Side-chain swaps in a minibinder against a Notothenia coriiceps protein

The binder covered a surface formed by a strand, a short helical turn with adjoining loops, and one face of a longer helix. The target was FYVE, RhoGEF and PH domain-containing protein 5-like isoform X1 from Notothenia coriiceps, possibly a single domain of it. All structures and binding effects described here were computed, and however plausible, none was measured.

Target sequence: MSITQVTVTEEGSISGALQRSKKTKRNWKKLWFLLRDKVLYTYRVQEEKVASESLPLLGFTVKLPEKQWGEEEANVFQLYHKNTLYYSFRAEDTYTAERWVNAMEEATVL

Starting binder, 70 residues: NQQDQQDEANGRISRKDMGRMMFKFRFIARKAARGPSSAEARRELIRYIIRFIKYVMRLIRKYRRAAAQQ

Co-folded model of the target and the binder:
């Protein structure tokens, strides 16, 4: 069916599938993401032309779950603004998680 | 998966465990290199370092037990 991949463009954008949740370890939903110009765009599926959400990342902080034992944690990372959790993300593997974490961290600052 | 399980049973660090360890280490290293911007950020970095040390110690114990069973 659909093929999921992480793509980095010459402009430094990154796109691909991640699971997302508003919780720390439950209610995961697989969505398609594009990070471009420090804005994270969310699509229900890759084929959609219009993003369902956009989130400017400037001022956010990327965190890893603080309690990792008993969680499927290795590939999970989180976006916070100040002390408020906005989203948790889960990648399919550690390599994918690291690429997204690095890209998102860069997008949180000028 | 099955190669990872075989490596772990033989007391050899699996690619899975190595990757997870390196991911956490590099995440901490990037935050340290950037420098904490506040006292709270500094405390958070210290907490990450402590958790990483505990994590590495758990890995060491895991593989020592596996090696002892050979």
């Amino acid at each position: 069916m659909s093929i999921t991949q992480v793509t980095v463009t010459e402009e430094g954008s990154i796109s691909g599938a991640l699971q997302r949740s508003k919780k720390t370890k439950r209610n995961w939903k697989k969505l398609w993401f594009l990070l471009r110009d420090k804005v994270l765009y969310t699509y229900r599926v890759q084929e959609e032309k219009v993003a369902s959400e956009s989130l400017p990342l400037l001022g956010f902080t990327v965190k890893l779950p603080e309690k990792q034992w008993g969680e499927e944690e290795a590939n999970v990372f989180q976006l916070y603004h100040k002390n408020t959790l906005y989203y948790s993300f889960r990648a399919e593997d550690t390599y994918t998680a690291e690429r997204w974490v690095n890209a998102m961290e860069e997008a949180t600052v000028l | 998966n099955q190669q990872d399980q075989q490596d772990e049973a033989n007391g050899r660090i699996s690619r899975k465990d190595m990757g997870r360890m390196m991911f956490k280490f590099r995440f901490i290293a990037r935050k340290a290199a950037r420098g904490p911007s506040s006292a709270e950020a500094r405390r958070e970095l210290i907490r990450y370092i402590i958790r990483f040390i505990k994590y590495v110690m758990r890995l060491i114990r895991k593989y020592r037990r596996a090696a002892a069973q050979q």

In the starting model, binder helix 2 laid F23 and F27 against a patch containing target L64 and V101, while its arginines paired with target E98 and E105. Helix 3 met target K63, L64 and E66. Every swap was in the binder, and each mutant was made from, and compared with, the best design so far.

1. R58->M replaced a helix 3 arginine that grazed target W69. The predicted effect was neutral, and the starting design was retained. Methionine packed against W69, but this added contact brought no evident gain.

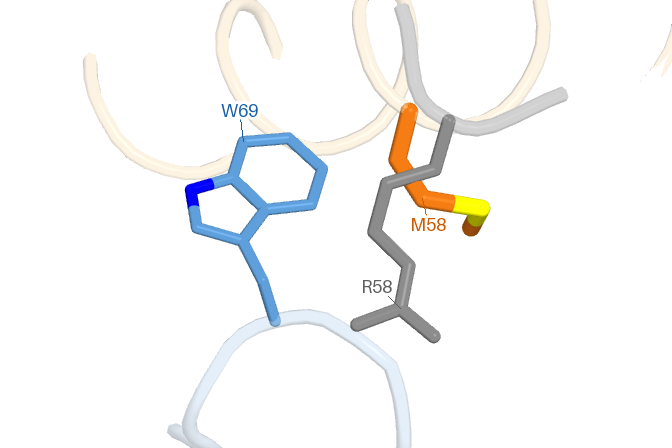
R58->M beside target W69, with the old side chain in gray, the new one in orange and target residues in blue. Here and below, any dashes link polar atoms that lie close in one sampled model; some don't hold up in repeat predictions, and the text doesn't count them.

2. K24->R in helix 2 was combined with R58->K. The old residues lightly touched target Q68 and W69, respectively. The mutant ranked higher and became the best design so far. R24 packed on W69, K58 had no steady contact, and the salt bridge to target E66 passed from binder R51 to R47. Arginine's flat guanidinium group suits an aromatic ring and may have helped, although neither swap was tested alone.

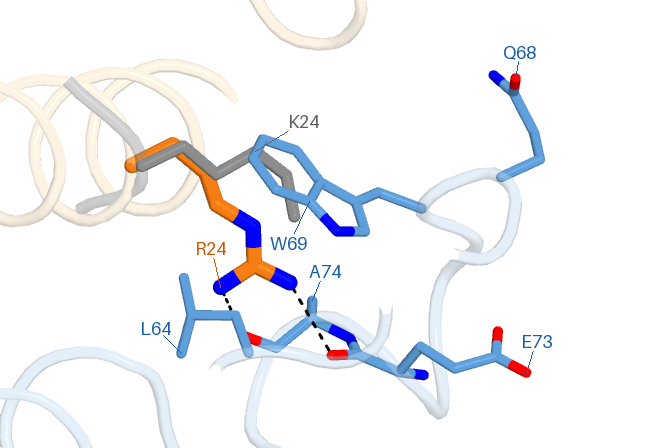
K24->R among target L64, Q68, W69, E73 and A74.

3. F23->I and R24->Q altered neighbors that packed on target L64, A97, E98 and V101, and on target W69, respectively. This mutant was predicted to bind more weakly and was set aside. Q24 still reached W69, but I23 touched target T94, A97 and E98 while missing L64 and V101. The shorter, branched side chain probably covered the hydrophobic patch less well.

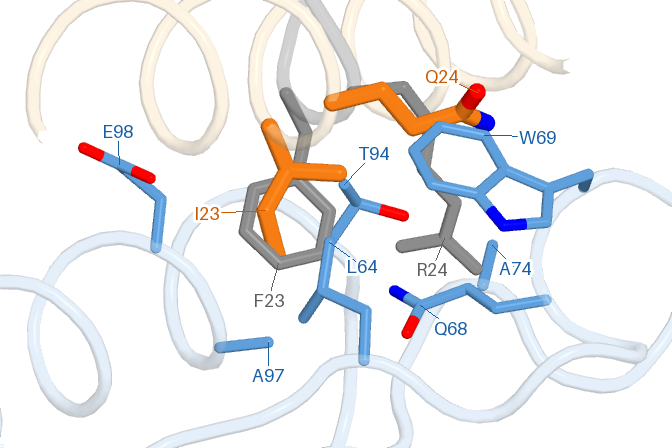
F23->I and R24->Q with target L64, W69, T94, A97 and E98.

4. R24->P and F27->S replaced the arginine on target W69 and the ring lying across target V62, K63, L64 and V101. The predicted effect was strongly negative, and no reliable binding arrangement emerged. Proline disrupts helices and serine offers little nonpolar surface, so either could have been responsible.

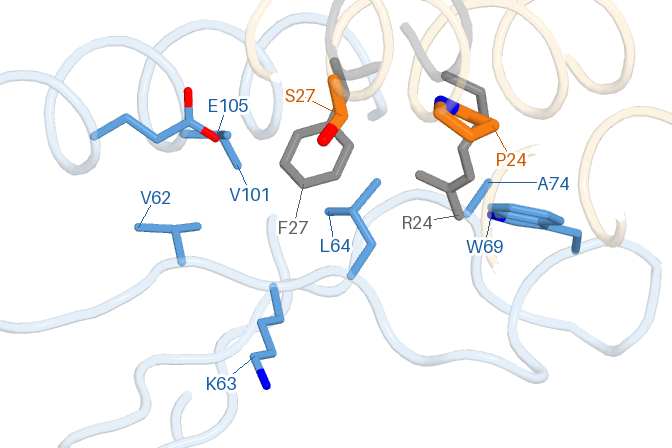
R24->P and F27->S with target V62, K63, L64, W69 and V101.

5. R24->H, R26->E and R30->K changed helix 2 arginines: R24 rested on target W69, R26 paired with target E98, and R30 paired with E98 and E105. The combination ranked lower. The binder shifted, H24 and E26 had no steady partners, and K30 only brushed target N102. Losing the packing and charge pairs together was the likely cost, with individual shares unresolved.

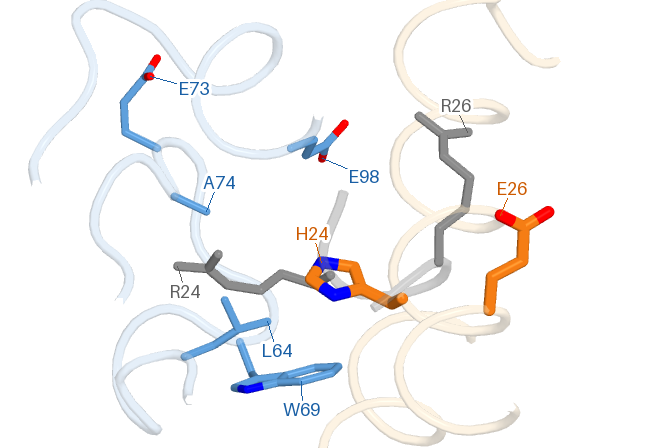
R24->H and R26->E near target L64, W69, A74 and E98.

6. F27->L and R30->Y replaced the ring on target V62, K63, L64 and V101 and the arginine bridging target E98 and E105. The pair was predicted to be severely damaging. The binder could not be placed with confidence. Leucine may have been too small for the patch, and tyrosine could not supply a positive charge to the glutamates.

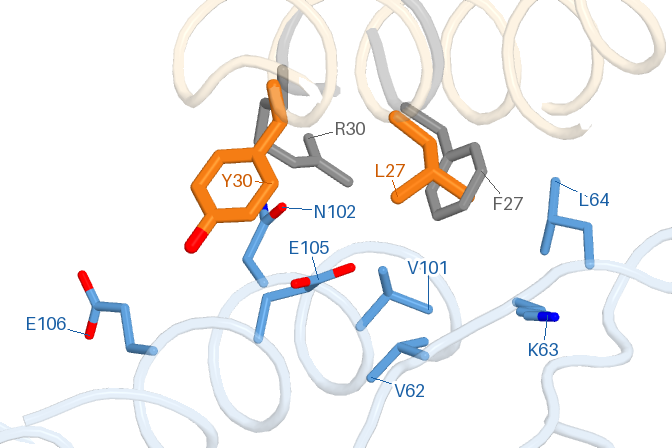
F27->L and R30->Y with target V62, L64, V101, N102 and E105.

7. A29->I enlarged a helix 2 residue that had no steady target contact. The swap was predicted to be tolerated, without benefit, and was not kept. I29 also stayed clear of the target, which probably explains the indifference.

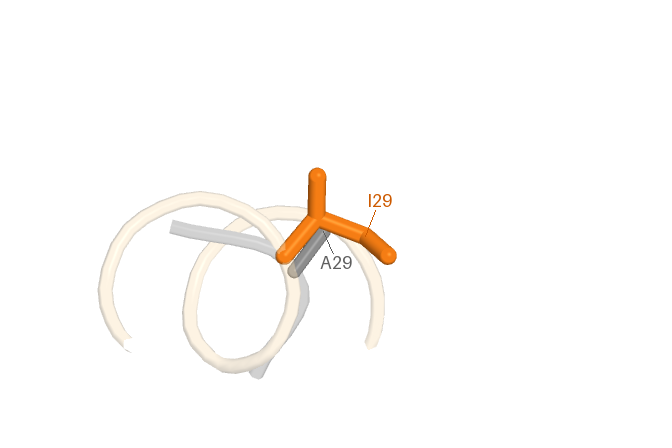
A29->I, with no target residue close enough to be drawn.

8. Q6->E, A33->L and E44->L came together. Q6 in helix 1 and A33 in helix 2 lacked steady contacts, while E44 in helix 3 formed a salt bridge with target K63 but lay near the like charge of target E66. The mutant was predicted to bind more tightly, and all three swaps were carried forward. L44 packed against K63 and E66, whereas E6 and L33 remained off the interface. Relief of repulsion and packing on the side chains' nonpolar stems may have outweighed the lost bridge, though E44->L was not isolated.

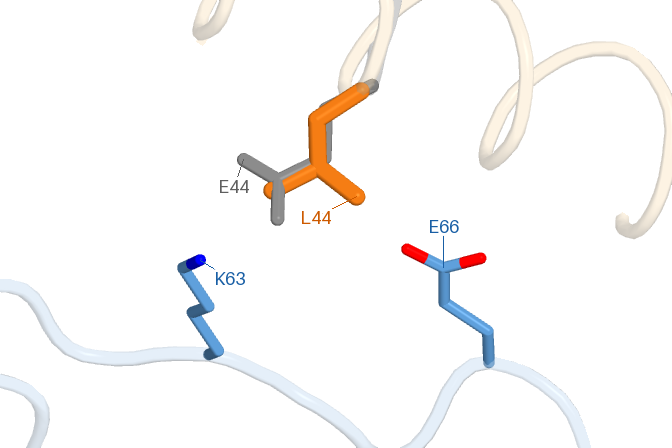
E44->L beside target K63 and E66.

9. F23->V and R51->I replaced the ring covering target L64, T94, A97, E98 and V101 and a helix 3 arginine hydrogen-bonded to the backbone of target E66. The design ranked far lower, with no dependable model of the complex. Valine presumably underfilled the patch, and isoleucine's side chain cannot form a hydrogen bond. Either loss may have mattered.

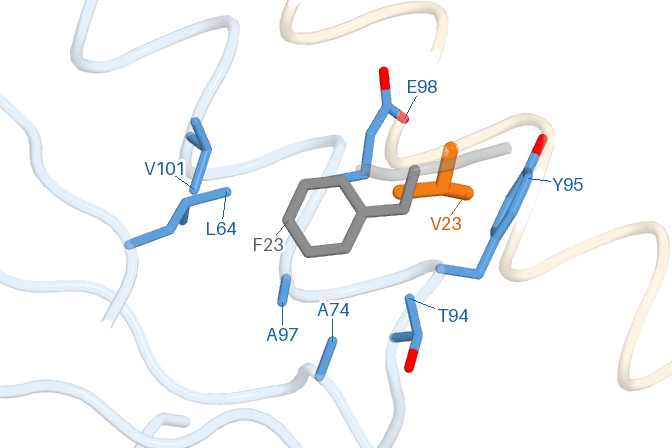
F23->V among target L64, T94, A97, E98 and V101.

10. Y48->L and R51->K changed helix 3 residues that packed on target E66 and hydrogen-bonded to the target backbone, Y48 at L64 and R51 at E66. Much weaker binding was predicted. K51 preserved its backbone bond and added a salt bridge to E66, but L48 touched only target W69. Binder K16 and R20 also lost their bridges to target E71. The missing tyrosine hydroxyl was a plausible cause, though not a proven one.

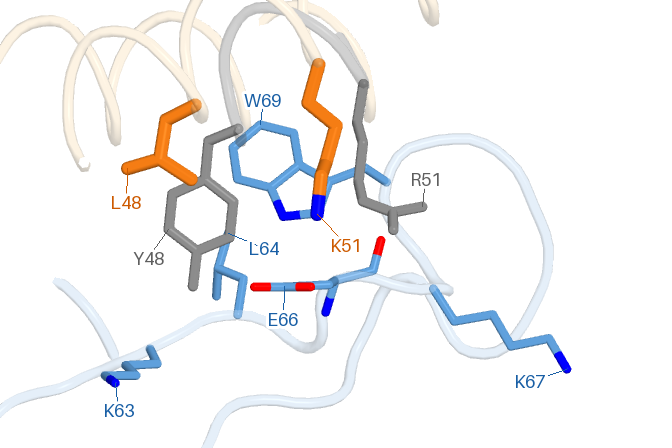
Y48->L and R51->K with target K63, L64, E66 and W69.

11. R51->H alone replaced the arginine that packed on target E66 and bonded to its backbone. The swap was predicted to be advantageous, and this mutant became the best design so far. H51 hydrogen-bonded to E66 and packed on both E66 and target W69. Binder R20 and R24 gained backbone bonds to target E72 and E71, respectively, while the salt bridges to E71 disappeared. A compact polar ring apparently suited a site offering both a carboxylate and an aromatic neighbor.

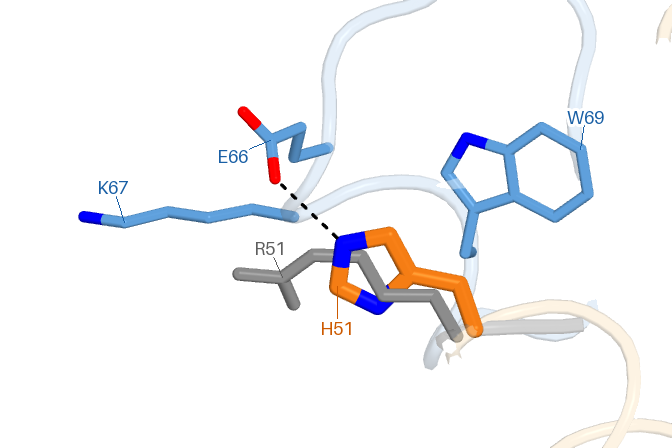
R51->H with target E66, K67 and W69.

12. R34->H and H51->F replaced an arginine that skimmed target E105, T108 and V109 and the histidine bonded to target E66. The predicted effect was negative. H34 made no steady contact, and F51 kept the packing on E66 and target W69 but lacked the hydrogen bond. This suggested that a ring alone was insufficient at position 51, although R34->H may have contributed.

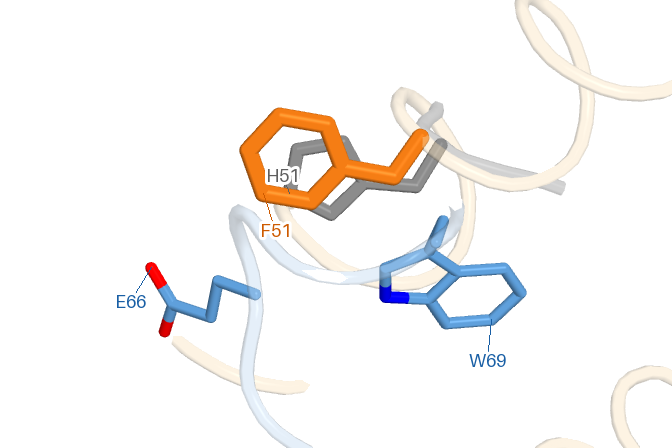
H51->F beside target E66 and W69.

13. R24->F replaced the arginine that packed on target W69 and bonded to the backbones of W69 and E71. The ranking was essentially unchanged, so R24 stayed. F24 packed against target L64, W69 and A74, and this broader nonpolar contact may have offset the lost hydrogen bonds.

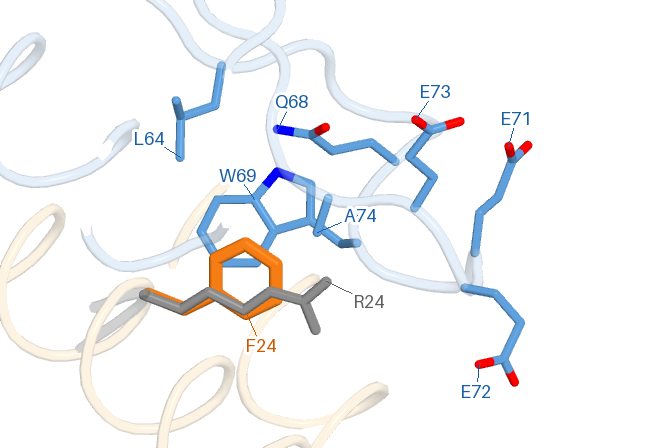
R24->F among target L64, W69, E71 and A74.

14. R26->E reversed the charge of a residue paired with target E98. Predicted binding was about the same, and the swap was not adopted. E26 had no steady contact, and binder F23 moved off target L64, T94 and A97 and onto N102. The salt bridge thus seemed dispensable, which hinted that the other swaps mattered more in mutant 5, although that background differed.

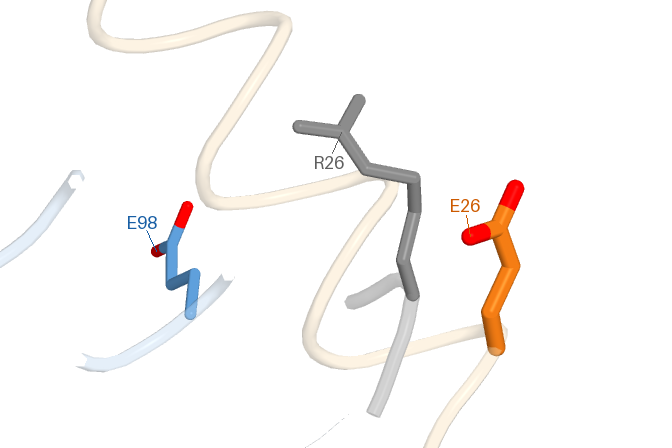
R26->E beside target E98.

15. R24->L exchanged the arginine that lay on target W69 and bonded to the backbone there and at E71. It was predicted to be tolerated but no better, and was not kept. L24 retained the packing on W69, while binder R20 moved its backbone bond from target E72 to Q68. As with phenylalanine, nonpolar contact appeared to be an adequate substitute.

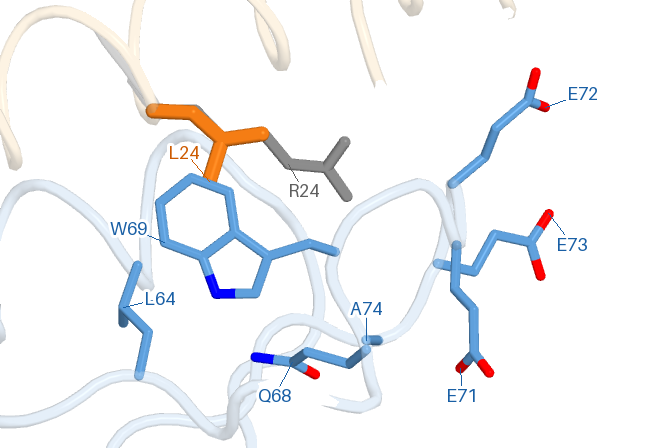
R24->L near target Q68, W69, E71 and E72.

16. R24->K, Y48->R and H51->Y altered residues that all packed on target W69. They also hydrogen-bonded to the target: R24 to the W69 and E71 backbones, Y48 to the L64 backbone, and H51 to E66. The mutant ranked much lower and yielded no trustworthy placement. Disturbing several sides of the W69 site at once was the probable cause, but no single swap could be blamed.

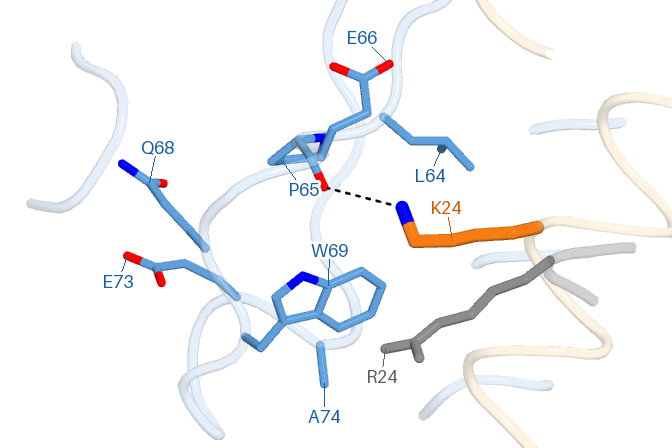
R24->K with target L64, Q68, W69 and A74.

17. K16->Y, R30->V and K31->R all lay in helix 2. K16 had no steady contact, R30 and K31 both paired with target E105, and they hydrogen-bonded to target N102 and the V62 backbone, respectively. The set was predicted to be highly damaging. Y16 bonded to the target E72 backbone, but V30 lost contact and R31 kept only its salt bridge. The missing polar links at positions 30 and 31 offered the likeliest explanation.

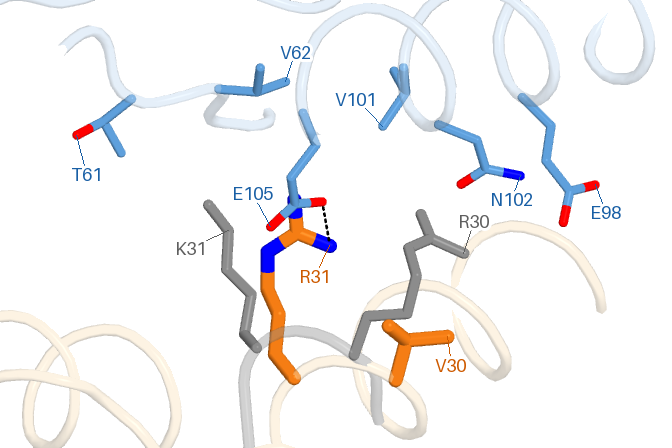
R30->V and K31->R with target V62, V101, N102 and E105.

18. R30->K, R47->E and Y55->E replaced the arginine on target N102 and E105, a helix 3 arginine paired with target E66, and a tyrosine just reaching target W69. The predicted effect was sharply negative, and the binder found no convincing position. Added negative charge facing an acidic surface, especially near E66, probably caused repulsion, though the shorter K30 may also have hurt.

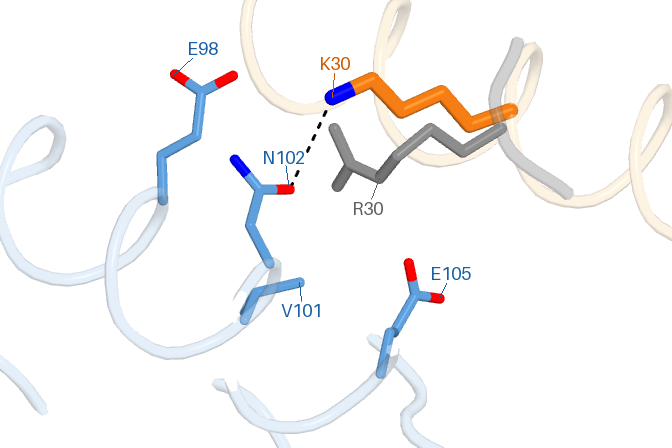
R30->K with target E98, V101, N102 and E105.

19. R24->W and K31->Y replaced the arginine bonded to the target W69 and E71 backbones and the lysine linking the target V62 backbone with E105. This design was predicted to bind far more weakly. W24 still packed on W69, but binder F27 no longer did, and Y31 had no steady contact. Because position 24 had accepted phenylalanine and leucine, suspicion fell on the loss of K31, although tryptophan's bulk could not be excluded.

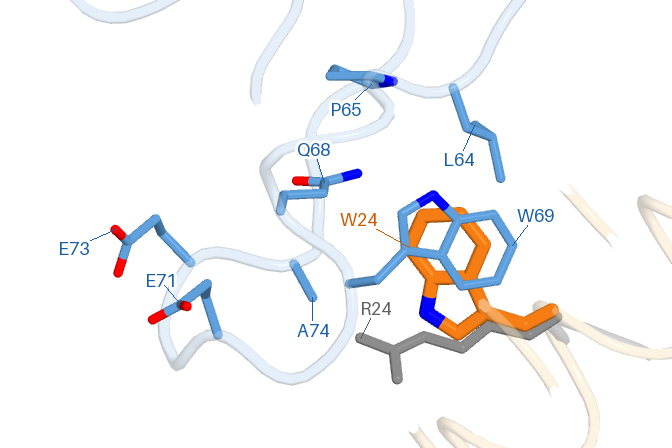
R24->W among target L64, W69, E71 and A74.

The best design overall was mutant 11, carrying Q6->E, K24->R, A33->L, E44->L, R51->H and R58->K. It ranked far higher than the start, and its interface was predicted with confidence.

Final binder: NQQDQEDEANGRISRKDMGRMMFRFRFIARKALRGPSSAEARRLLIRYIIHFIKYVMKLIRKYRRAAAQQ

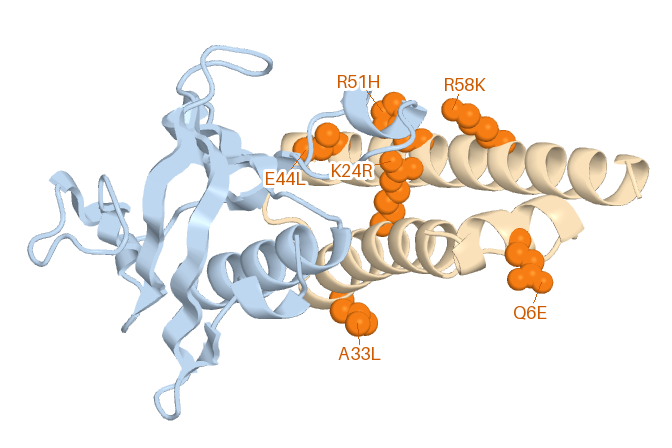
The final complex, with the target in pale blue, the binder in pale orange and side chains that differ from the start as orange spheres.

Taken together, the predictions favored a hydrophobic center with a polar rim, though most evidence came from combined swaps. Binder F23 and F27 covered target L64 and V101, and every mutant that shrank either ring ranked lower. Target W69 was surrounded by binder R24, F27, I28, Y48, H51 and F52. Position 24 accepted arginine, phenylalanine or leucine, whereas position 51 did best with histidine, a ring able to hydrogen-bond to target E66.

At the rim, the predictions favored Y48 against the target L64 backbone, R30 for target N102 and E105, and K31 for E105 and the V62 backbone. Near target E66 they favored a positive R47 and a nonpolar L44. Positions 26, 29 and 58 appeared permissive in the swaps tried. The changes to avoid were smaller side chains at 23 and 27, loss of the polar groups at 30, 31, 48 and 51, acidic residues near target E66, and proline within helix 2.